# Designing a Minibinder for a HigA2-like Helix-Turn-Helix Protein

The target is a bacterial HigA2-like protein containing a helix-turn-helix domain. Its site is largely helical, with hydrophobic side chains bordered by charged and polar ones.

Target sequence: MTQDDLDLVRGSGNIFRDFGDQNADLEQLRCLLAAEIIKVLDEQALTVREASQRSGFAAADFSRVRQVNLGRFTVDHLMLMLERLDQKVEVSVKVKQQT

Starting minibinder, 86 residues: MSKKERRERRRKEYKEVIKEYFGVEEEEISSPRKIARLAAKHNDAPSATPILLILIGGMTDPEEGEEKAEKAVEKLRELIEKRKKQ

Here is the predicted structure of the unmutated complex.
Amino acid sequence: MTQDDLDLVRGSGNIFRDFGDQNADLEQLRCLLAAEIIKVLDEQALTVREASQRSGFAAADFSRVRQVNLGRFTVDHLMLMLERLDQKVEVSVKVKQQT
Amino acid sequence: MSKKERRERRRKEYKEVIKEYFGVEEEEISSPRKIARLAAKHNDAPSATPILLILIGGMTDPEEGEEKAEKAVEKLRELIEKRKKQ
Repeated sequence: MTQDDLDLVRGSGNIFRDFGDQNADLEQLRCLLAAEIIKVLDEQALTVREASQRSGFAAADFSRVRQVNLGRFTVDHLMLMLERLDQKVEVSVKVKQQT
Repeated sequence: MSKKERRERRRKEYKEVIKEYFGVEEEEISSPRKIARLAAKHNDAPSATPILLILIGGMTDPEEGEEKAEKAVEKLRELIEKRKKQ
């Protein structure tokens, strides 16, 4: 039994899958990346203007991420925002055949 | 009831469910930014992060986010009840 099996925070569920979203894993990944961007802005006390200046992305992009308005953002867009804020995103991929 | 009153009631409801499920105090979730910080803290259990972000979306953009936020609240309440029975 892993730590993920002990409660909801550690459970295997994907809320987007529970909603019936066909792109549930993609939606979850976008949320995780957005949360990391918000964490950087908060921990470094960056305004959206300062984040824009450091990263080259529009201040509106950071404002939308803070509001969790993610419909315009691809995974690579969010990953680049983190990279331009000097964050390293490490990726591990596992692929399973669906049953 | 006015749109403002419904939004405030829903914000209060979302915060109460977050406090009960995650065992946190009001100070940790007094703003959407703090709720997002809580979500990022739980990256090692990634199922919690989307739930919290969905609730933030329901607070910041109720017209687009309210339906998903209500479903997320229902899911959290089910899990709170499940914990009580263990």

None of these binders has been made or assayed; all structures and outcomes are computed.

At the start, binder helix 4 lies against target Ile15, Phe16, Phe19, Cys31, Leu32 and Val68. Helix 3 meets the target from Ala35 to Asp42, while helix 5 reaches target Asp18, Phe19 and Asp21. Every mutation is in the binder, and each design is compared with the parent sequence, the best one up to that point.

## Helix 4 and the loop after it

Does P46E/I51L compromise binding relative to the parent sequence?

Prediction: Yes, it compromises it. In the parent, Pro46 rests on target Leu32 and Ile51 on target Ile15. The variant cannot be placed reliably, so its contacts are unknown. A charge beside leucine or a reshaped hydrophobic side chain could each spoil the fit. Neither mutation is kept.

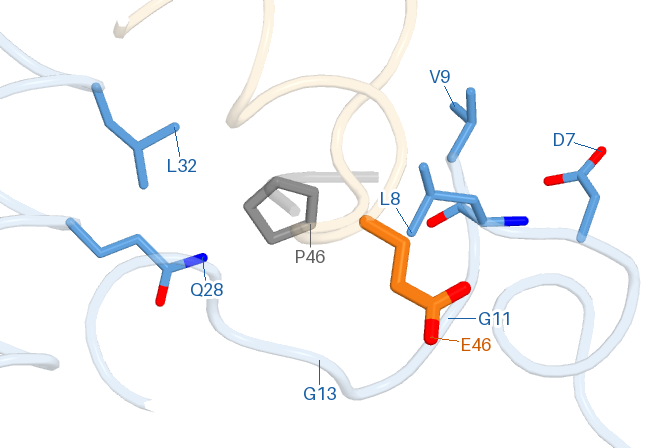
P46E, overlaid on the parent's pose near target Val9, Gln28 and Leu32, with the old side chain gray, the new one orange and target residues blue. Throughout, dashed lines are the polar contacts of just the one model drawn; the text follows the consensus of the predictions, so the two can differ.

What is the expected binding outcome of D61N?

Prediction: Probably improved binding. Asp61, in a binder loop, has no stable partner, whereas Asn61 just grazes target Asn69. So faint a contact explains little, though shedding a negative charge while keeping a similar shape may suit this edge. D61N enters the parent sequence.

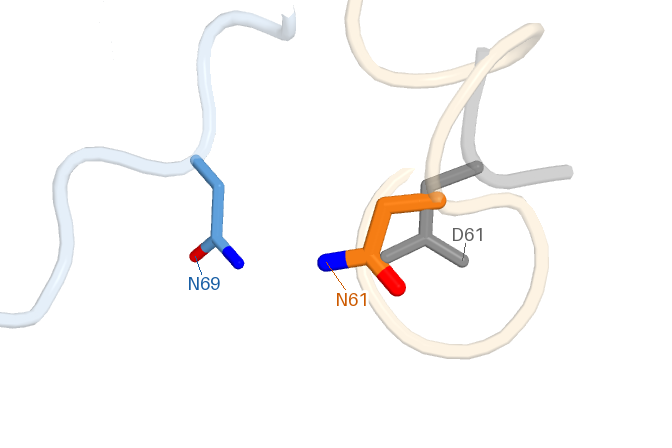
D61N beside target Asn69.

Is I54V/Q86K a gain, a loss or neutral for binding?

Prediction: Loss. Val54 still meets target Phe16, as Ile54 does, but Lys86 gives up the hydrogen bond from the terminal Gln86 to target Thr2. Binder Lys68 gains a salt bridge to target Glu27. The smaller hydrophobic side chain or the missing bond may outweigh that addition, and the parent stands.

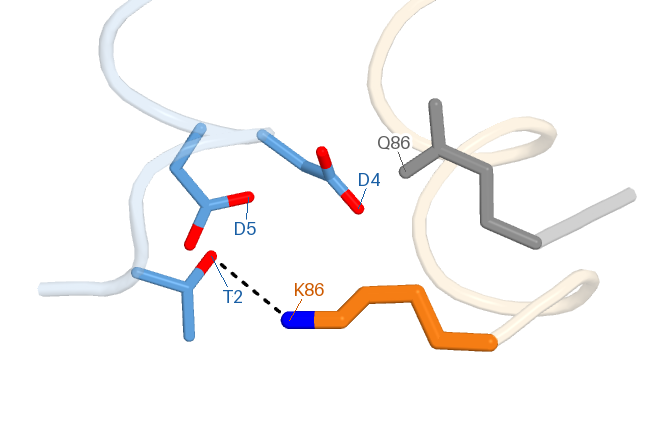
Q86K with target Thr2, Asp4 and Asp5.

## The flanking helices, 3 and 5

Does R37Q/K71F weaken binding compared with the parent sequence?

Prediction: No, it roughly matches it. The salt bridge from Arg37 to target Asp42 becomes a hydrogen bond and packing from Gln37. Lys71 touches target Phe19, while Phe71 spreads over target Ile15, Asp18 and Phe19. Broader packing may offset the lost charge pair, or both changes may matter little. Neither is adopted.

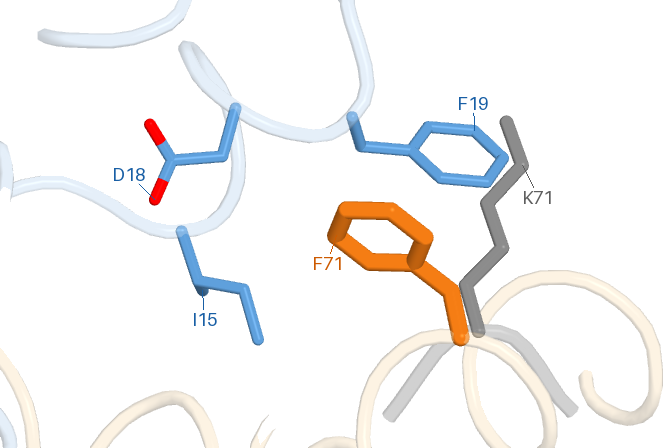
K71F with target Ile15, Asp18 and Phe19.

How is R37V/A72D expected to affect binding?

Prediction: Probably diminished binding. The binder adopts a different pose. Val37 lies against target Cys31, Ala35 and Val68, replacing the arginine's pairing with target Asp42. Where Ala72 only brushes target Phe19, Asp72 forms a salt bridge with target Arg10. Removing one charge and placing another near an aromatic ring may unsettle the original arrangement. The parent is retained.

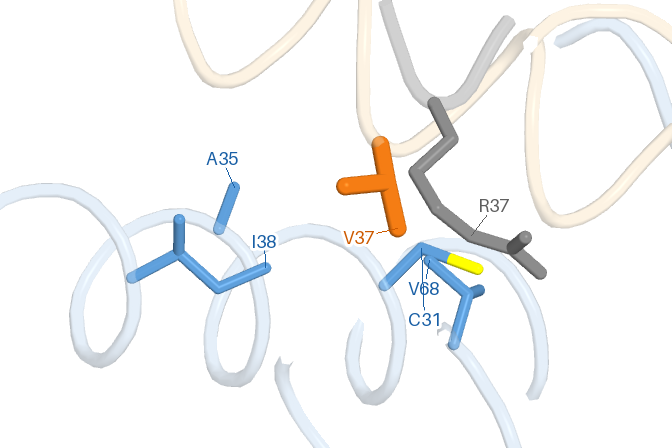
R37V near target Cys31, Ala35, Ile38 and Val68, with the old binder overlaid on the new pose.

Does K68R count as gain, loss or neutral for binding?

Prediction: Neutral. Lys68 pairs with target Asp21. Arg68 keeps that salt bridge, adds one to target Glu27 and lies against target Phe16 and Phe19. Its flat, charged end suits both acids and rings, yet the extra contacts bring no clear advantage here. Lys68 stays.

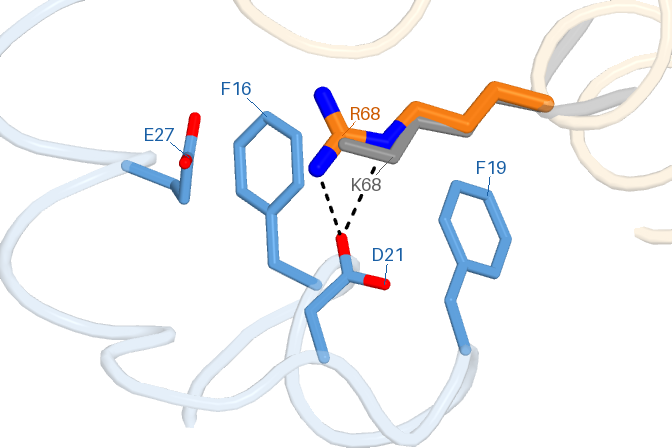
K68R among target Phe16, Phe19, Asp21 and Glu27.

Is binding compromised by A36Q/L79M?

Prediction: Yes, it falls below the parent's. Gln36 preserves the alanine's contact with target Ile38 and adds packing and hydrogen bonds to target Arg66. Binder Lys68 also pairs with target Glu27. Met79, however, loses the hold that Leu79 has on target Leu8. Polar bonds, which compete with water, may not repay a lost hydrophobic contact. Both mutations are dropped.

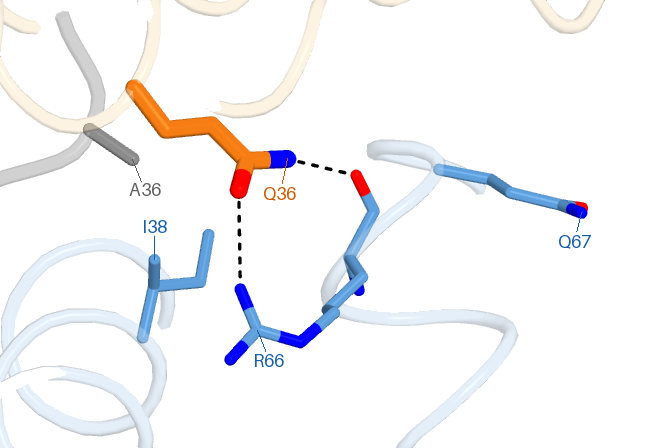
A36Q with target Ile38, Arg66 and Gln67.

What binding outcome is expected from A72L?

Prediction: Probably diminished binding. Ala72 sits at the very edge of contact with target Phe19, and with leucine there the complex has no dependable arrangement. Although a hydrophobic residue seems a natural neighbor for the ring, this spot on helix 5 may need a small one. Alanine is retained.

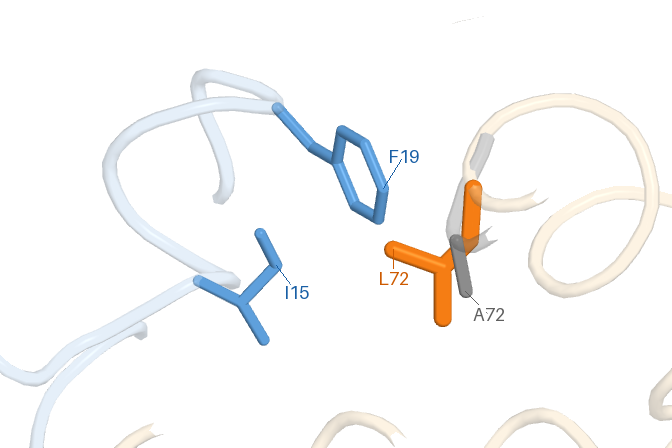
A72L near target Ile15 and Phe19.

Which label fits the binding of A72L/K75Y: gain, loss or neutral?

Prediction: Loss. Leu72 and Tyr75 each contact target Ile15 and Phe19, where Ala72 only skims Phe19 and Lys75 rests on Ile15. Meanwhile, binder Ile51 loses target Ile15. The larger side chains may displace existing packing instead of adding to it. The parent is unchanged.

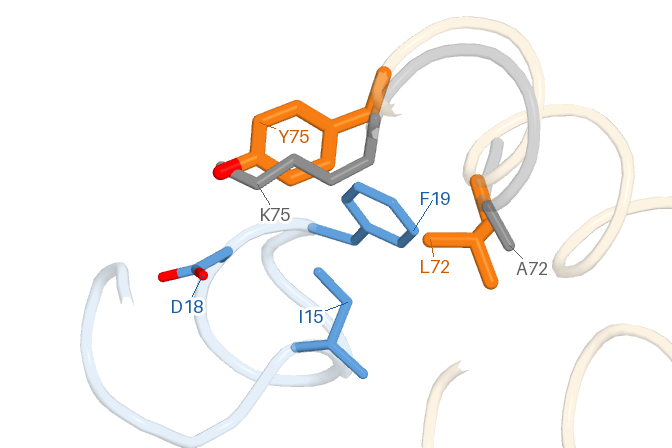
A72L/K75Y with target Ile15, Asp18 and Phe19.

## Around target Cys31 to Lys39

Does L53A/K75R impair binding relative to the parent sequence?

Prediction: Yes, it impairs it. In the parent, Leu53 nestles among target Cys31, Ala35 and Val68, and Lys75 lies on target Ile15. The variant's placement is uncertain. Alanine could leave a gap in that hydrophobic patch, but Arg75 may also contribute. Neither mutation carries forward.

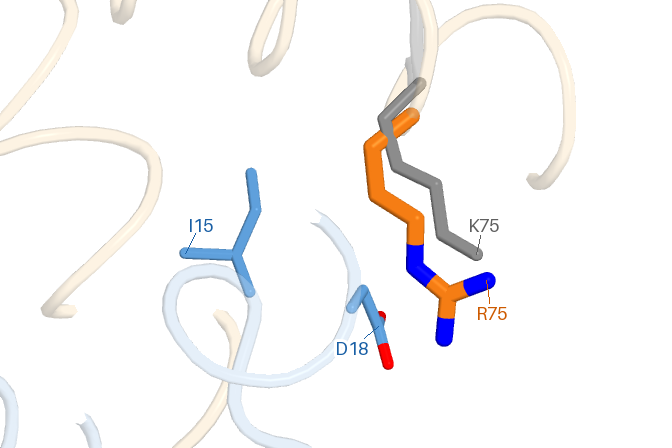
K75R near target Ile15 and Asp18.

What is T49L/T60G expected to do to binding?

Prediction: Probably greatly diminished binding. The parent's Thr49 touches target Leu32, while Thr60 lies against target Gln67 and hydrogen-bonds to its backbone. No reliable pose emerges for the variant. Leucine may crowd position 49, and glycine both removes a side chain and tends to loosen a helix. The pair is discarded.

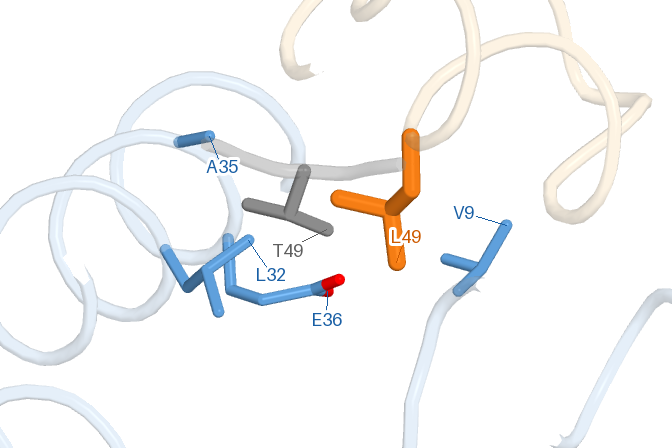
T49L with target Val9, Leu32, Ala35 and Glu36.

For binding, is A40L/A45S a gain, a loss or neutral?

Prediction: Gain. Leu40 contacts target Lys39 as Ala40 does, perhaps covering more of its hydrocarbon stem. Ala45 scarcely reaches target Val9, whereas Ser45 hydrogen-bonds to the backbone of target Leu8. The backbone of binder Pro46 also gains a hydrogen bond to target Gln28. Either mutation could be responsible, and both join D61N in the parent sequence.

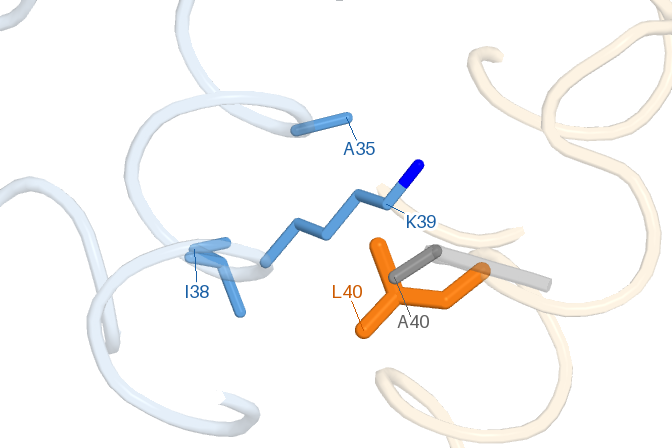
A40L with target Ala35, Ile38 and Lys39.

## The hydrophobic center and its acidic rim

Does P50S/K68R compromise binding relative to the parent sequence?

Prediction: No, it is a large improvement. Pro50 contacts target Cys31 and Leu32, while Ser50 meets target Phe16. In this parent, Lys68 already touches target Phe16 and pairs with target Asp21 and Glu27; Arg68 keeps these and adds target Phe19. The bond from binder Pro46 to target Gln28 disappears.

K68R alone is neutral in the earlier parent, so replacing proline may relax helix 4, or the mutations may cooperate. No design isolates P50S. Both are carried forward.

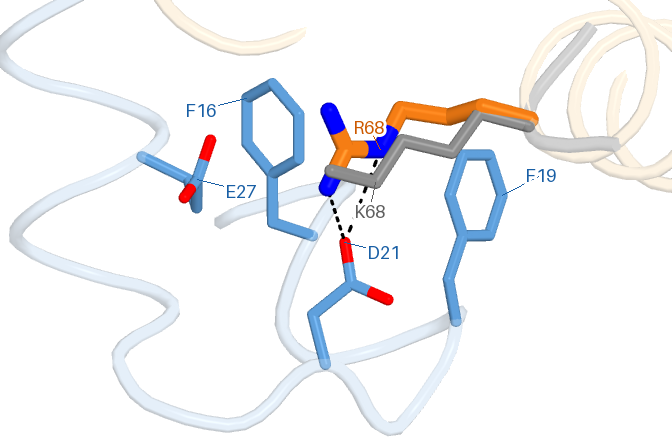
K68R with target Phe16, Phe19, Asp21 and Glu27.

What is the expected binding outcome of N61E/R68K?

Prediction: Probably diminished binding. Asn61 now hydrogen-bonds to target Asn69, while Glu61 only touches it. Returning to Lys68 preserves contacts with target Phe16 and Asp21 but forfeits target Phe19 and Glu27. Binder Ser50 also loses target Phe16. This fits a preference for an amide at 61, arginine at 68, or both. The parent stands.

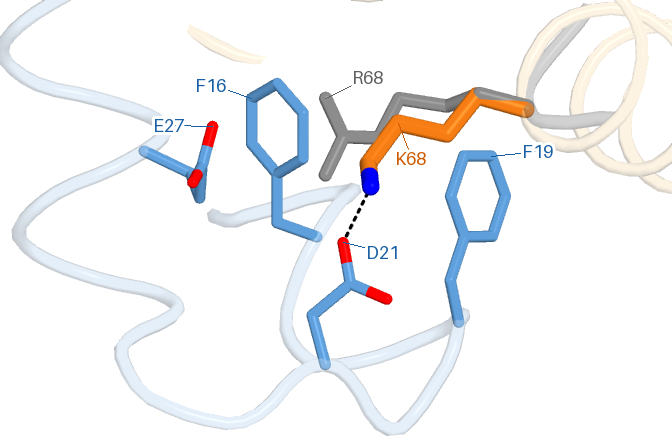
R68K among target Phe16, Phe19, Asp21 and Glu27.

Should T49F/R68I be labelled gain, loss or neutral for binding?

Prediction: A large loss. Phe49 extends the threonine's contact with target Leu32 to target Cys31 and Ala35. Binder Ala36 and Leu40 gain contacts with target Ile38 and Ala35, respectively. Ile68 still touches target Phe16 and Phe19 but cannot form the arginine's salt bridges to target Asp21 and Glu27. Lost charge pairing, excess bulk at 49, or both may outweigh the added packing. Neither mutation is kept.

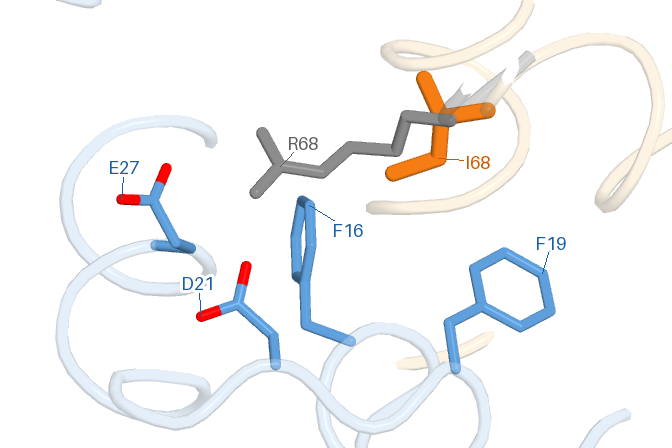
R68I with target Phe16, Phe19, Asp21 and Glu27.

Does N43Y/L53M weaken binding compared with the parent sequence?

Prediction: Yes, it weakens it. Asn43 lightly touches target Lys39, and Tyr43 finds no lasting partner. Met53 keeps the leucine's contacts with target Cys31, Ala35 and Val68 and adds target Ala34 and Ile38. Binder Leu40 gains target Ala35, and Ser45 hydrogen-bonds to the backbone of target Val9. These contacts do not explain the decline, though methionine's flexibility or an unpartnered tyrosine might. The parent is retained.

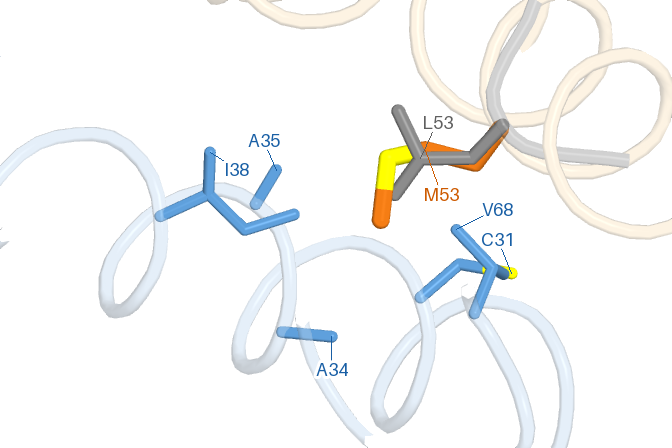
L53M with target Cys31, Ala34, Ala35, Ile38 and Val68.

## The whole interface

The best design overall carries A40L/A45S/P50S/D61N/K68R and is predicted to bind far better than the starting one.

Final sequence: MSKKERRERRRKEYKEVIKEYFGVEEEEISSPRKIARLALKHNDSPSATSILLILIGGMTNPEEGEERAEKAVEKLRELIEKRKKQ

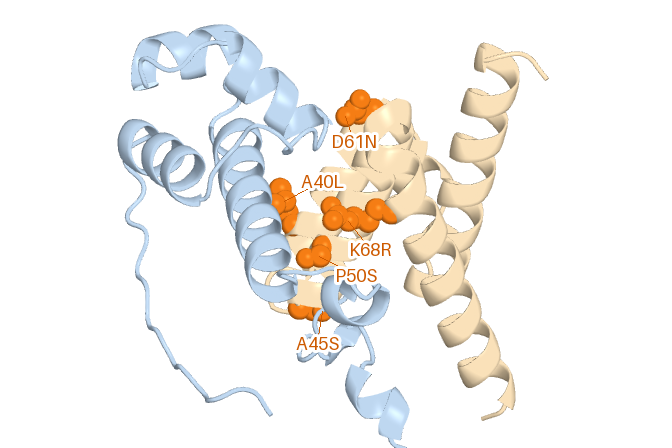
The final complex, with the target pale blue, the binder pale orange and side chains that differ from the start as orange spheres.

The predictions favor a hydrophobic face on binder helix 4: Ile51 against target Leu8 and Ile15, Leu53 against target Cys31, Ala35 and Val68, and Ile54 against target Phe16. Compact Thr49 and Ser50 accompany them, while binder Leu40 and Leu79 cover target Lys39 and Leu8.

Around that center, they favor positive side chains facing the target's acids: Arg68 for target Asp21 and Glu27, Arg37 for target Asp42, and Lys75 for target Asp18. Gln37 is tolerated alongside Phe71. Neutral polar Thr60 and Asn61 suit target Gln67 and Asn69, and D61N is the only predicted gain traced to a single mutation.

The predictions disfavor replacing Ala72 with a larger residue. Less certainly, because the mutations come in pairs, they also disfavor bulk at 49, alanine or methionine at 53, glycine at 60 and loss of charge at 68. Extra contacts alone are a poor guide to predicted binding, especially when they come at the cost of existing ones.